Student: Which surface of the target, a SnoaL-like domain-containing protein from Atheliaceae, does this minibinder cover?

Target: MGQTPLQSAAESLFADIAAQKTPQSLLSHFSTTETVTIQHNYVHSTSPHLFVGLHAVRSYFDLLALHWTRDDMQIQECSDDADKRQVVVKASVRWTWRRSKKSWREEFTCTLDFDEWLKVSKFVVESSPPENNCVMLAVEDMTV

Starting binder: ETEEERKAAYAKVYIFFAYKGFAENGPDAKINGITLKELIELAKKYKNGEVSYDELIRILEAA

The predicted pose of the binder on its target:
């Protein structure tokens, strides 16, 4: 089963995320030559949540590790577009709140843009909120 | 990169993750000990300068 260099880079990042590597270790996957971003899109939202810079990427993973554990990550699809230096990953993961011990499974699509050294420059996550939950639409009004 | 830039990034991501918790658990849940309505007001006060970074983090982490 042949993997492209882009697919290998994307799967390496998600393998390290699944292994709960430290935020400092995860940062090694991100570009130091381009401005990096993390962005969250929700279905029907018009105001994406955009976090810019390596400090924001560090904060993202620091806070993720501080409040949640993650396990049972399953990568369902991993497809690349070499012309765009882009990989689309469809996956799921089980989250557990450290404080409450409550767990749930999130299914997501992640689009990764890479720089010429196969480091992530853009990390876009798209997920759906649970049914009958309009929290992100309400928050959208407050962030505009 | 300044300390204030680092704090601003951390605060922005923290507030987002608190909102994401309500999106995943429902608007009636208490996440980190506060309600969604309380989180919205806290975020507004922080943005307006009425609540300091240290107070914001204290509330989010204690709750």
């Amino acid at each position: 089963m042949g993997q492209t260099p882009l697919q290998s880079a994307a799967e390496s990042l998600f393998a390290d995320i699944a292994a709960q590597k430290t935020p400092q270790s995860l940062l090694s996957h991100f570009s130091t030559t381009e401005t990096v971003t993390i962005q969250h899109n929700y279905v029907h939202s018009t105001s994406p949540h955009l976090f810019v810079g390596l400090h924001a990427v560090r904060s993202y993973f620091d806070l993720l590790a501080l409040h949640w554990t993650r396990d049972d990550m399953q990568i369902q699809e991993c497809s690349d577009d070499a012309d765009k230096r882009q990989v689309v990953v469809k996956a799921s993961v089980r989250w557990t709140w450290r404080r409450s011990k409550k767990s749930w499974r999130e299914e997501f699509t992640c689009t990764l843009d890479f720089d010429e050294w196969l480091k992530v420059s853009k990390f876009v996550v798209e997920s759906s909120p649970p049914e009958n939950n309009c929290v992100m639409l309400a928050v959208e009004d407050m962030t505009v | 990169e300044t300390e204030e830039e680092r704090k601003a990034a951390y605060a922005k991501v923290y507030i987002f993750f608190a909102y994401k918790g309500f999106a995943e658990n429902g608007p009636d849940a208490k996440i980190n000990g506060i309600t969604l309505k309380e989180l919205i007001e806290l975020a507004k006060k922080y943005k307006n300068g009425e609540v300091s970074y240290d107070e914001l983090i204290r509330i989010l982490e204690a709750a």

Tutor: Its first helix lies across the target helix bearing His55, Ser59 and Leu63, and over neighbouring strands. All structures and binding outcomes here are computed, not measured.

Student: The first step is R6K. Binder Arg6 grazes target His55. Keep it or drop it?

Tutor: Either way; predicted binding hardly shifts. Lysine rests against His55 and preserves the charge. The parent sequence, our best so far, stays.

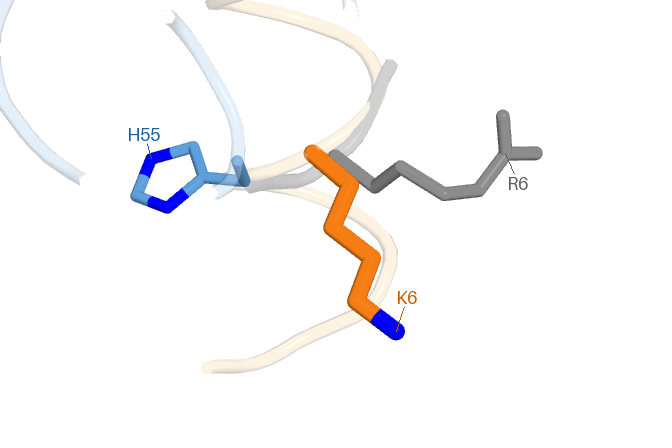
R6K beside target His55, with the old side chain gray, the new one orange and target residues blue. Only one of the repeated predictions is pictured each time, with dashes for its possible hydrogen bonds; some don't hold up in repeat predictions, and the text doesn't count them.

Student: Binder Ala9 touches target His55 and Ala56, and Tyr14 touches Leu63 and His67. How does A9R+Y14F compare with the parent sequence?

Tutor: It is predicted to fall behind, with no reliable pose. Arginine may crowd the target helix, but neither replacement is tested alone.

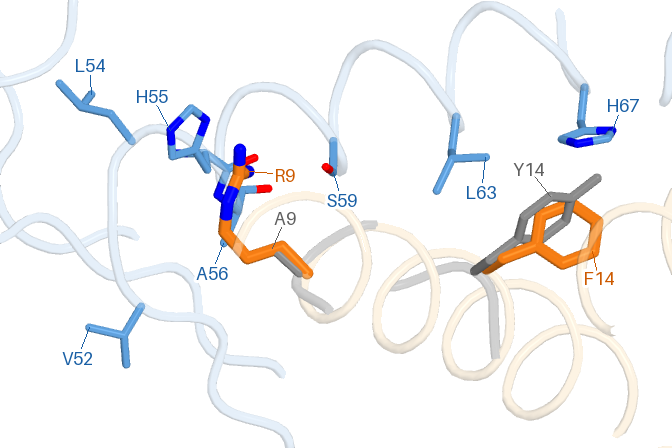
A9R+Y14F laid onto the earlier pose, near target His55, Ala56, Leu63 and His67.

Student: Binder Phe17 contacts target Tyr60, Leu63, Leu64 and Trp68; Tyr19 contacts Met136 and Val139. Would F17L+Y19L impair recognition?

Tutor: No, predicted recognition improves, and both carry forward. Leu17 retains Tyr60, Leu64 and Trp68, while Leu19 only brushes Val135 and Met142. Smaller side chains may let the helix settle differently; the credit cannot be divided.

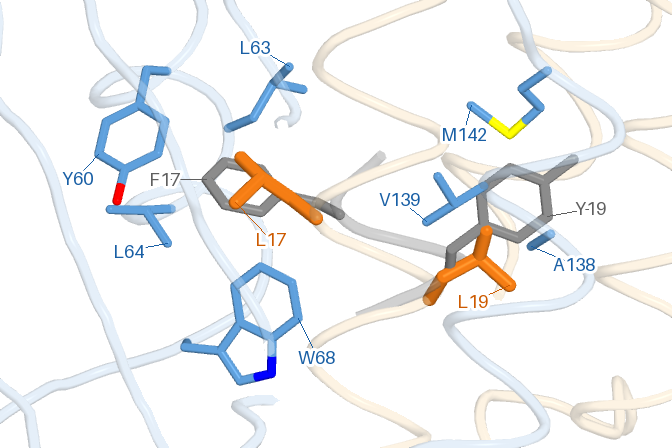
F17L+Y19L near target Tyr60, Leu64, Trp68 and Met142.

Student: Binder Glu24 lies against target Trp104 and Pro129, near Glu106. Is E24Y expected to increase affinity?

Tutor: Yes, an increase is expected, and it joins the parent sequence. Tyr24 packs against Trp104, Glu106, Pro129 and Pro130 and hydrogen-bonds to Ser127. It probably helps by relieving charge repulsion and adding ring packing.

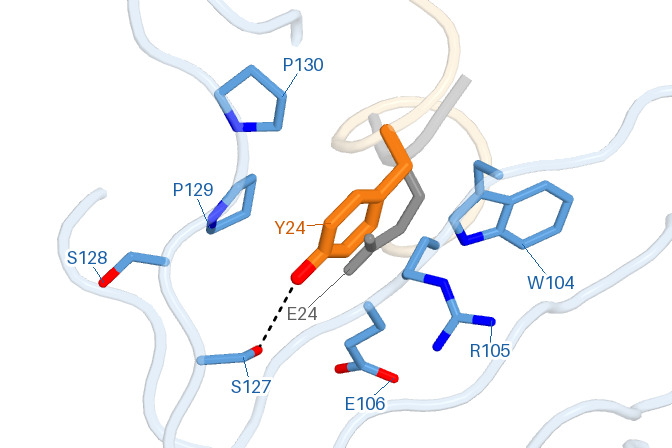
E24Y among target Trp104, Glu106, Ser127, Pro129 and Pro130.

Student: Binder Glu1 touches target His55, and Tyr10 covers Ser59 and Leu63. Does binding survive E1K+Y10R intact?

Tutor: No, predicted binding weakens sharply. Lys1 has no lasting contact; Arg10 keeps Leu63 and forms a salt bridge with Asp62. That may be a poor exchange for the ring, though either replacement could be responsible.

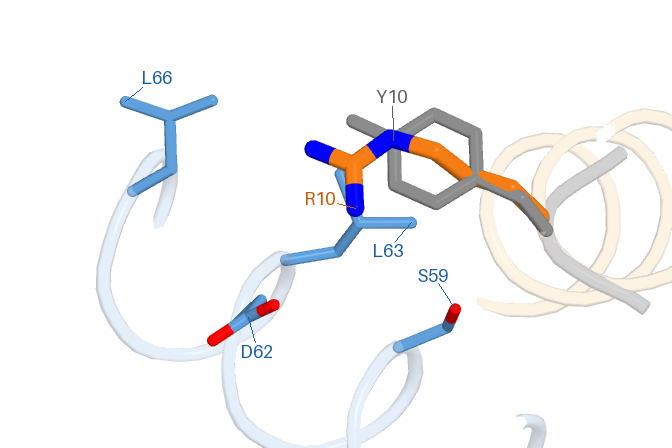
Y10R near target Ser59, Asp62 and Leu63.

Student: Binder Glu61 skims target Arg99. Would you keep E61N?

Tutor: Predicted binding is about the same, so the parent sequence stays. Asparagine also just skims Arg99, suggesting the charge contributes little.

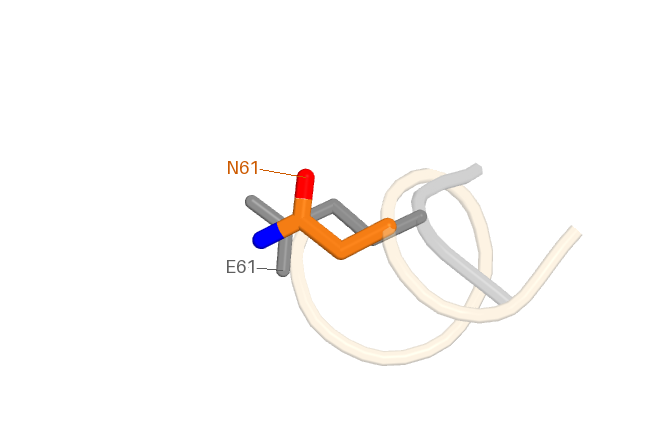
E61N, with no target residue close enough to draw.

Student: Binder Arg6 now rests on target His55, while Tyr14 touches Leu63 and hydrogen-bonds to His67. How does R6S+Y14L stack up?

Tutor: Roughly level in the predictions, so neither is adopted. Ser6 scarcely reaches His55, and Leu14 keeps only Leu63. The hydrogen bond appears dispensable.

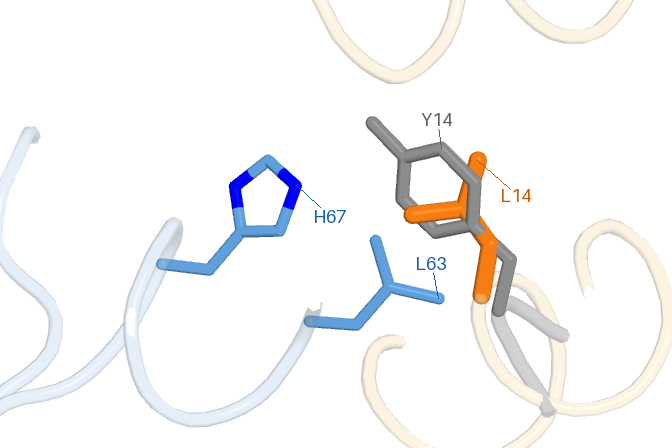
Y14L beside target Leu63 and His67.

Student: Binder Ala29 hardly meets target Lys102. A29S would impair recognition: true?

Tutor: Not true; predicted recognition holds steady, as does the parent sequence. Serine hydrogen-bonds to Lys102, perhaps gaining little over water.

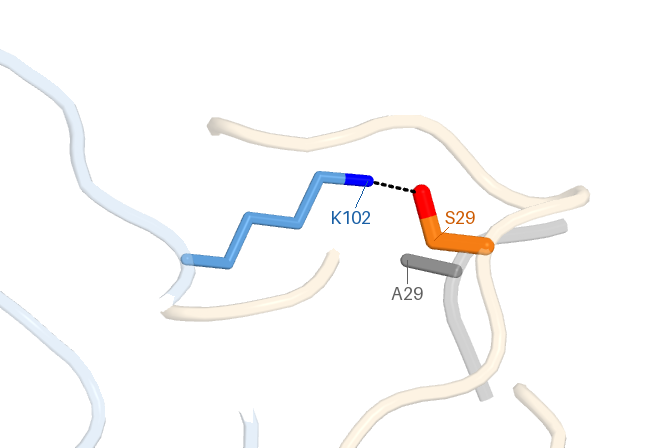
A29S beside target Lys102.

Student: With binder Arg6 still on target His55, and Tyr14 on Leu63 and His67, is R6K+Y14A expected to raise affinity?

Tutor: Yes, a rise is expected, and both carry forward. Lys6 keeps His55, Ala14 keeps Leu63, and binder Glu61 gains target Leu66. R6K alone is neutral in an earlier background, which points tentatively to alanine, perhaps allowing a closer approach.

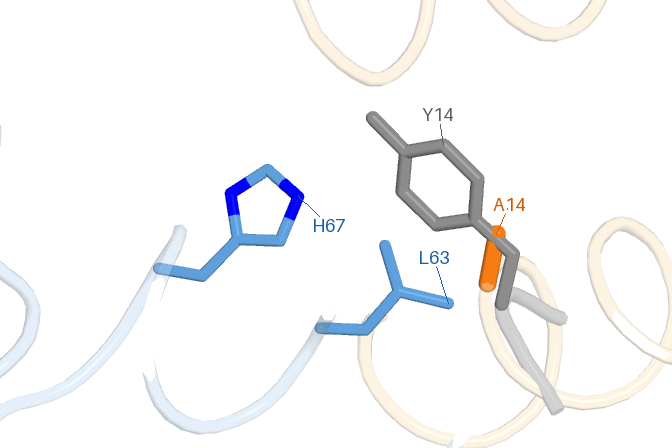
Y14A beside target Leu63 and His67.

Student: Binder Ala18 has no consistent target contact. Does binding survive A18F?

Tutor: Yes, and it is predicted to improve, so we keep it. Phe18 reaches target His67 and Trp97, probably filling vacant space beside their rings.

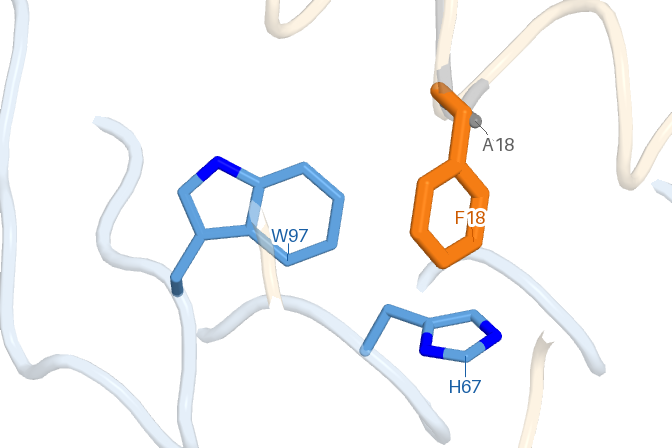
A18F with target His67 and Trp97.

Student: Binder Val13 nestles among target Phe51, Ser59, Tyr60 and Leu63; Ala63 makes a backbone hydrogen bond to Arg99. Keep V13W+A63E or drop it?

Tutor: Drop it; predicted binding suffers badly. Glu63 retains the bond. Trp13 adds contacts, including Ile38 and His40, but binder Phe16, Leu17 and Tyr24 each lose one. I suspect tryptophan is too bulky, though it is not isolated.

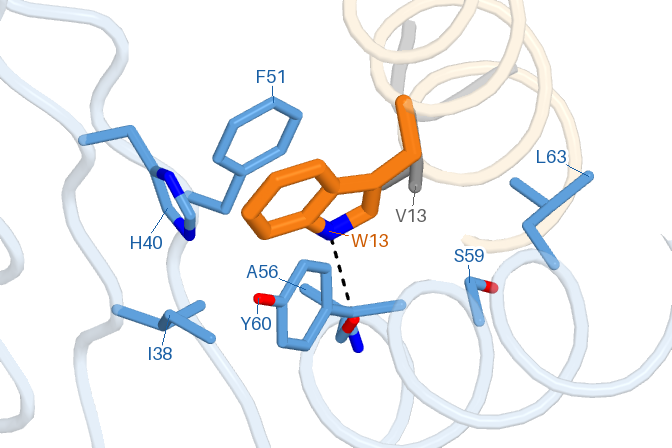
V13W among target Ile38, His40, Phe51, Ser59, Tyr60 and Leu63.

Student: Binder Phe18 touches target His67 and Trp97; Leu19 touches Val139 and Met142. Where does F18K+L19F stand?

Tutor: Behind the parent sequence in predicted binding. Lys18 keeps both partners, and Phe19 adds Val135. Lysine may suit those rings less well, but the paired replacements leave that uncertain.

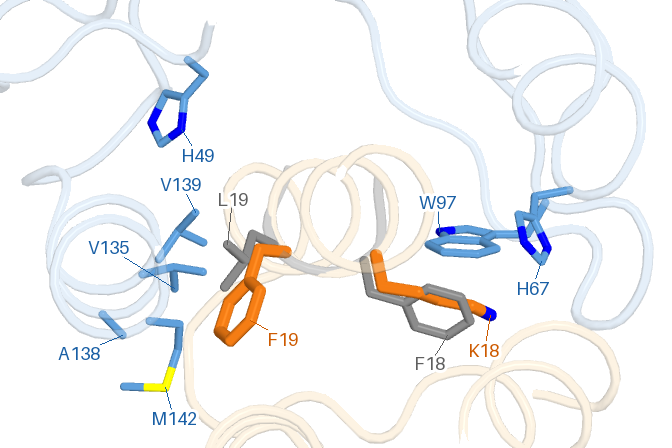
F18K+L19F near target His67, Trp97, Val135, Val139 and Met142.

Student: Binder Gly21 lies just within reach of target Trp68 and Trp97, and Ile31 leans on Trp97. Would G21R+I31V impair recognition?

Tutor: Yes, severely, the predictions say. Arg21 presses against both tryptophans, Val31 loses its contact, and binder Leu17 and Phe18 lose aromatic partners. Crowding by arginine and valine's shorter reach could both contribute.

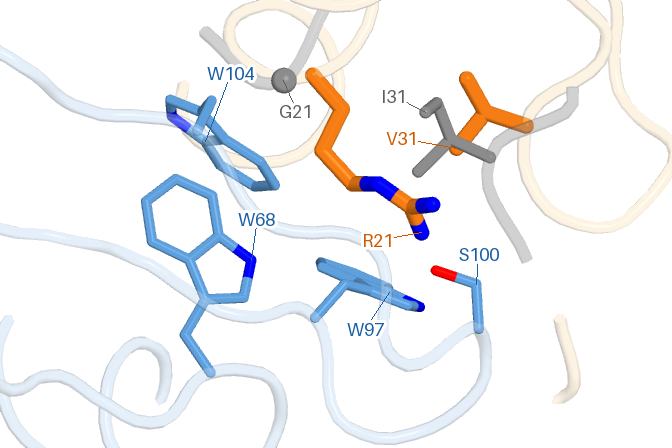
G21R+I31V near target Trp68 and Trp97.

Student: Binder Tyr10 covers target Ser59 and Leu63. Should Y10D increase affinity?

Tutor: No; a large decrease is expected. Aspartate hydrogen-bonds to Ser59 but leaves Leu63. Both charged replacements here accompany large predicted losses, suggesting this patch prefers a broad, uncharged ring.

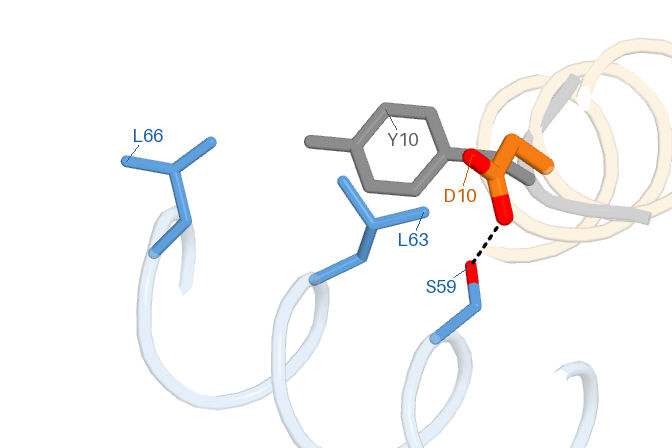
Y10D near target Ser59 and Leu63.

Student: Binder Lys20 touches target Trp68 and forms a salt bridge with Glu106; Ile40 touches Met142. Does binding come through K20E+I40V intact?

Tutor: No, it is predicted to weaken greatly. Glu20 meets Tyr42 and sits near Glu106, while Val40 barely reaches Ala138 and Met142. Turning attraction into repulsion is the likelier cause, though valine may contribute.

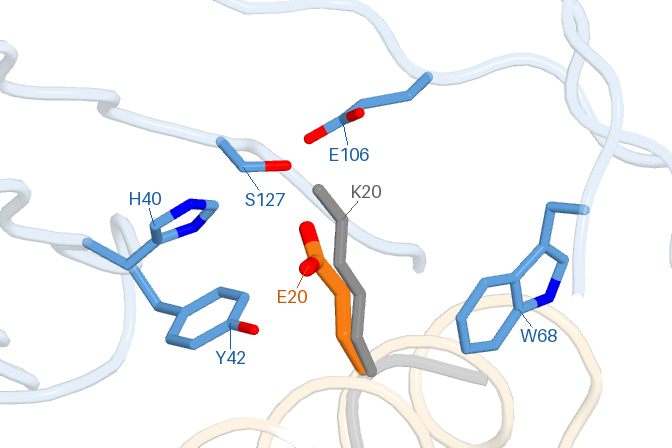
K20E near target Tyr42, Trp68 and Glu106.

Student: Binder Leu19 rests on target Val139 and Met142. Is L19W worth keeping?

Tutor: Predicted binding barely moves, so leucine stays. Tryptophan adds Tyr42, His49, Val135 and Met136, plus a hydrogen bond to the Val135 backbone. The contacts do not explain the lack of gain.

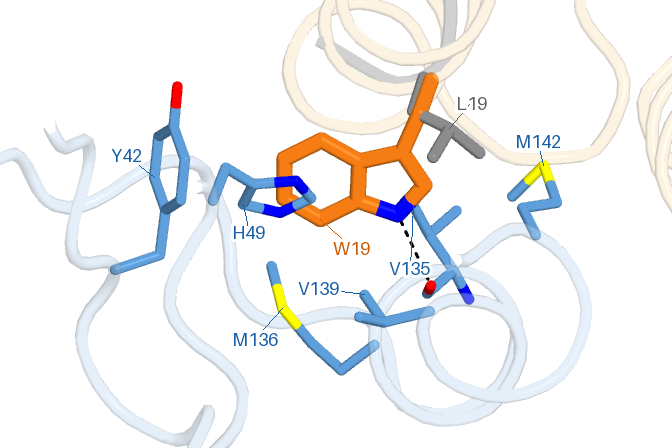
L19W among target Tyr42, His49, Val135, Met136, Val139 and Met142.

Student: Binder Ile31 leans on target Trp97. How does I31L compare with the parent sequence?

Tutor: It is predicted to be ahead, and carries forward. Leucine keeps Trp97, and binder Asn32 gains hydrogen bonds to target His67 and Trp97. The different branching may position the loop better.

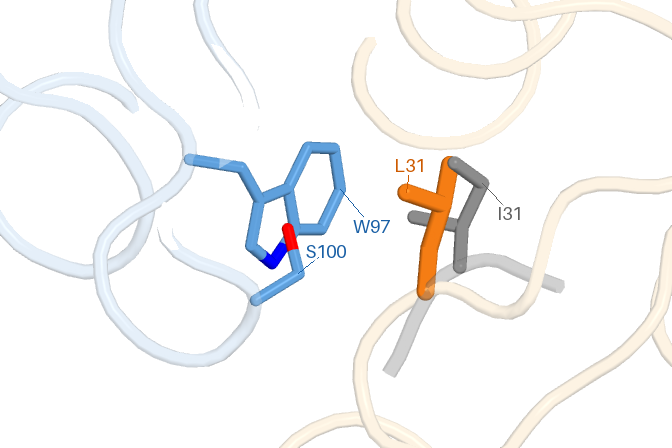
I31L near target Trp97 and Ser100.

Student: Binder Leu19 now touches target Glu140, and Leu36 touches Met136. L19R+L36I would impair recognition: true?

Tutor: Not true; predicted recognition stays steady, and neither is adopted. Arg19 meets Val139, and Ile36 meets Val135 and Val139. This edge seems accommodating.

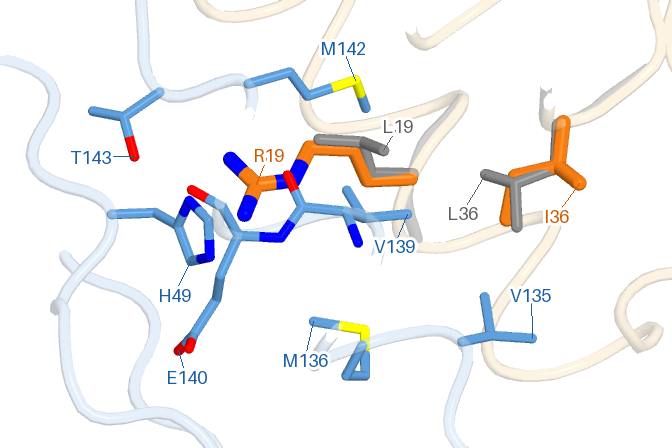
L19R+L36I near target Val135, Met136, Val139 and Glu140.

Student: Which design is best overall?

Tutor: The one carrying R6K+Y14A+F17L+A18F+Y19L+E24Y+I31L. Its interface is confidently modelled, and its predicted binding is far better than at the start.

Final binder: ETEEEKKAAYAKVAIFLFLKGFAYNGPDAKLNGITLKELIELAKKYKNGEVSYDELIRILEAA

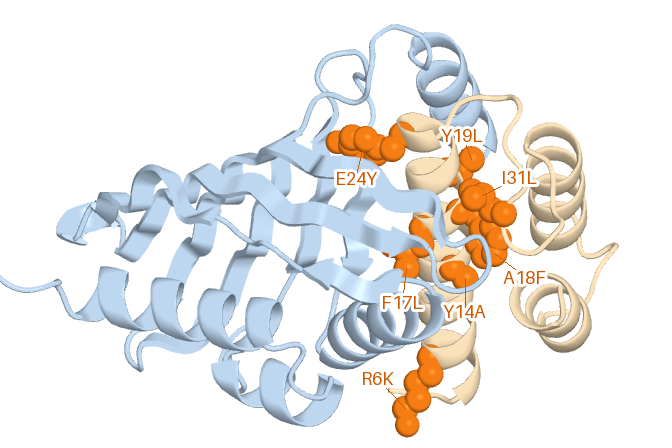
The final complex, with the target pale blue, the binder pale orange and side chains differing from the start as orange spheres.

Student: What does this target want from a binder?

Tutor: The predictions favor a largely nonpolar face on the first helix. Binder Tyr10 covers target Ser59 and Leu63, compact Val13 fits beside Phe51 and Tyr60, Phe16 meets His40, Tyr42, His49 and Phe51, and Leu17 meets Leu64 and Trp68. Position 14 appears best small.

They also favor rings at binder positions 18, against target His67 and Trp97, and 24, against Trp104 and the prolines. Target Glu106 suits a positive Lys20, and Trp97 suits Leu31 with Asn32 hydrogen-bonding alongside. Binder positions 6, 19, 29 and 61 look tolerant.

They disfavor aspartate at binder position 10 and glutamate at 24. On less certain evidence from paired replacements, they also disfavor glutamate at 20, positive charge at 10 or 18, and bulk at 9, 13 or 21. Extra contacts alone do not ensure better predicted binding.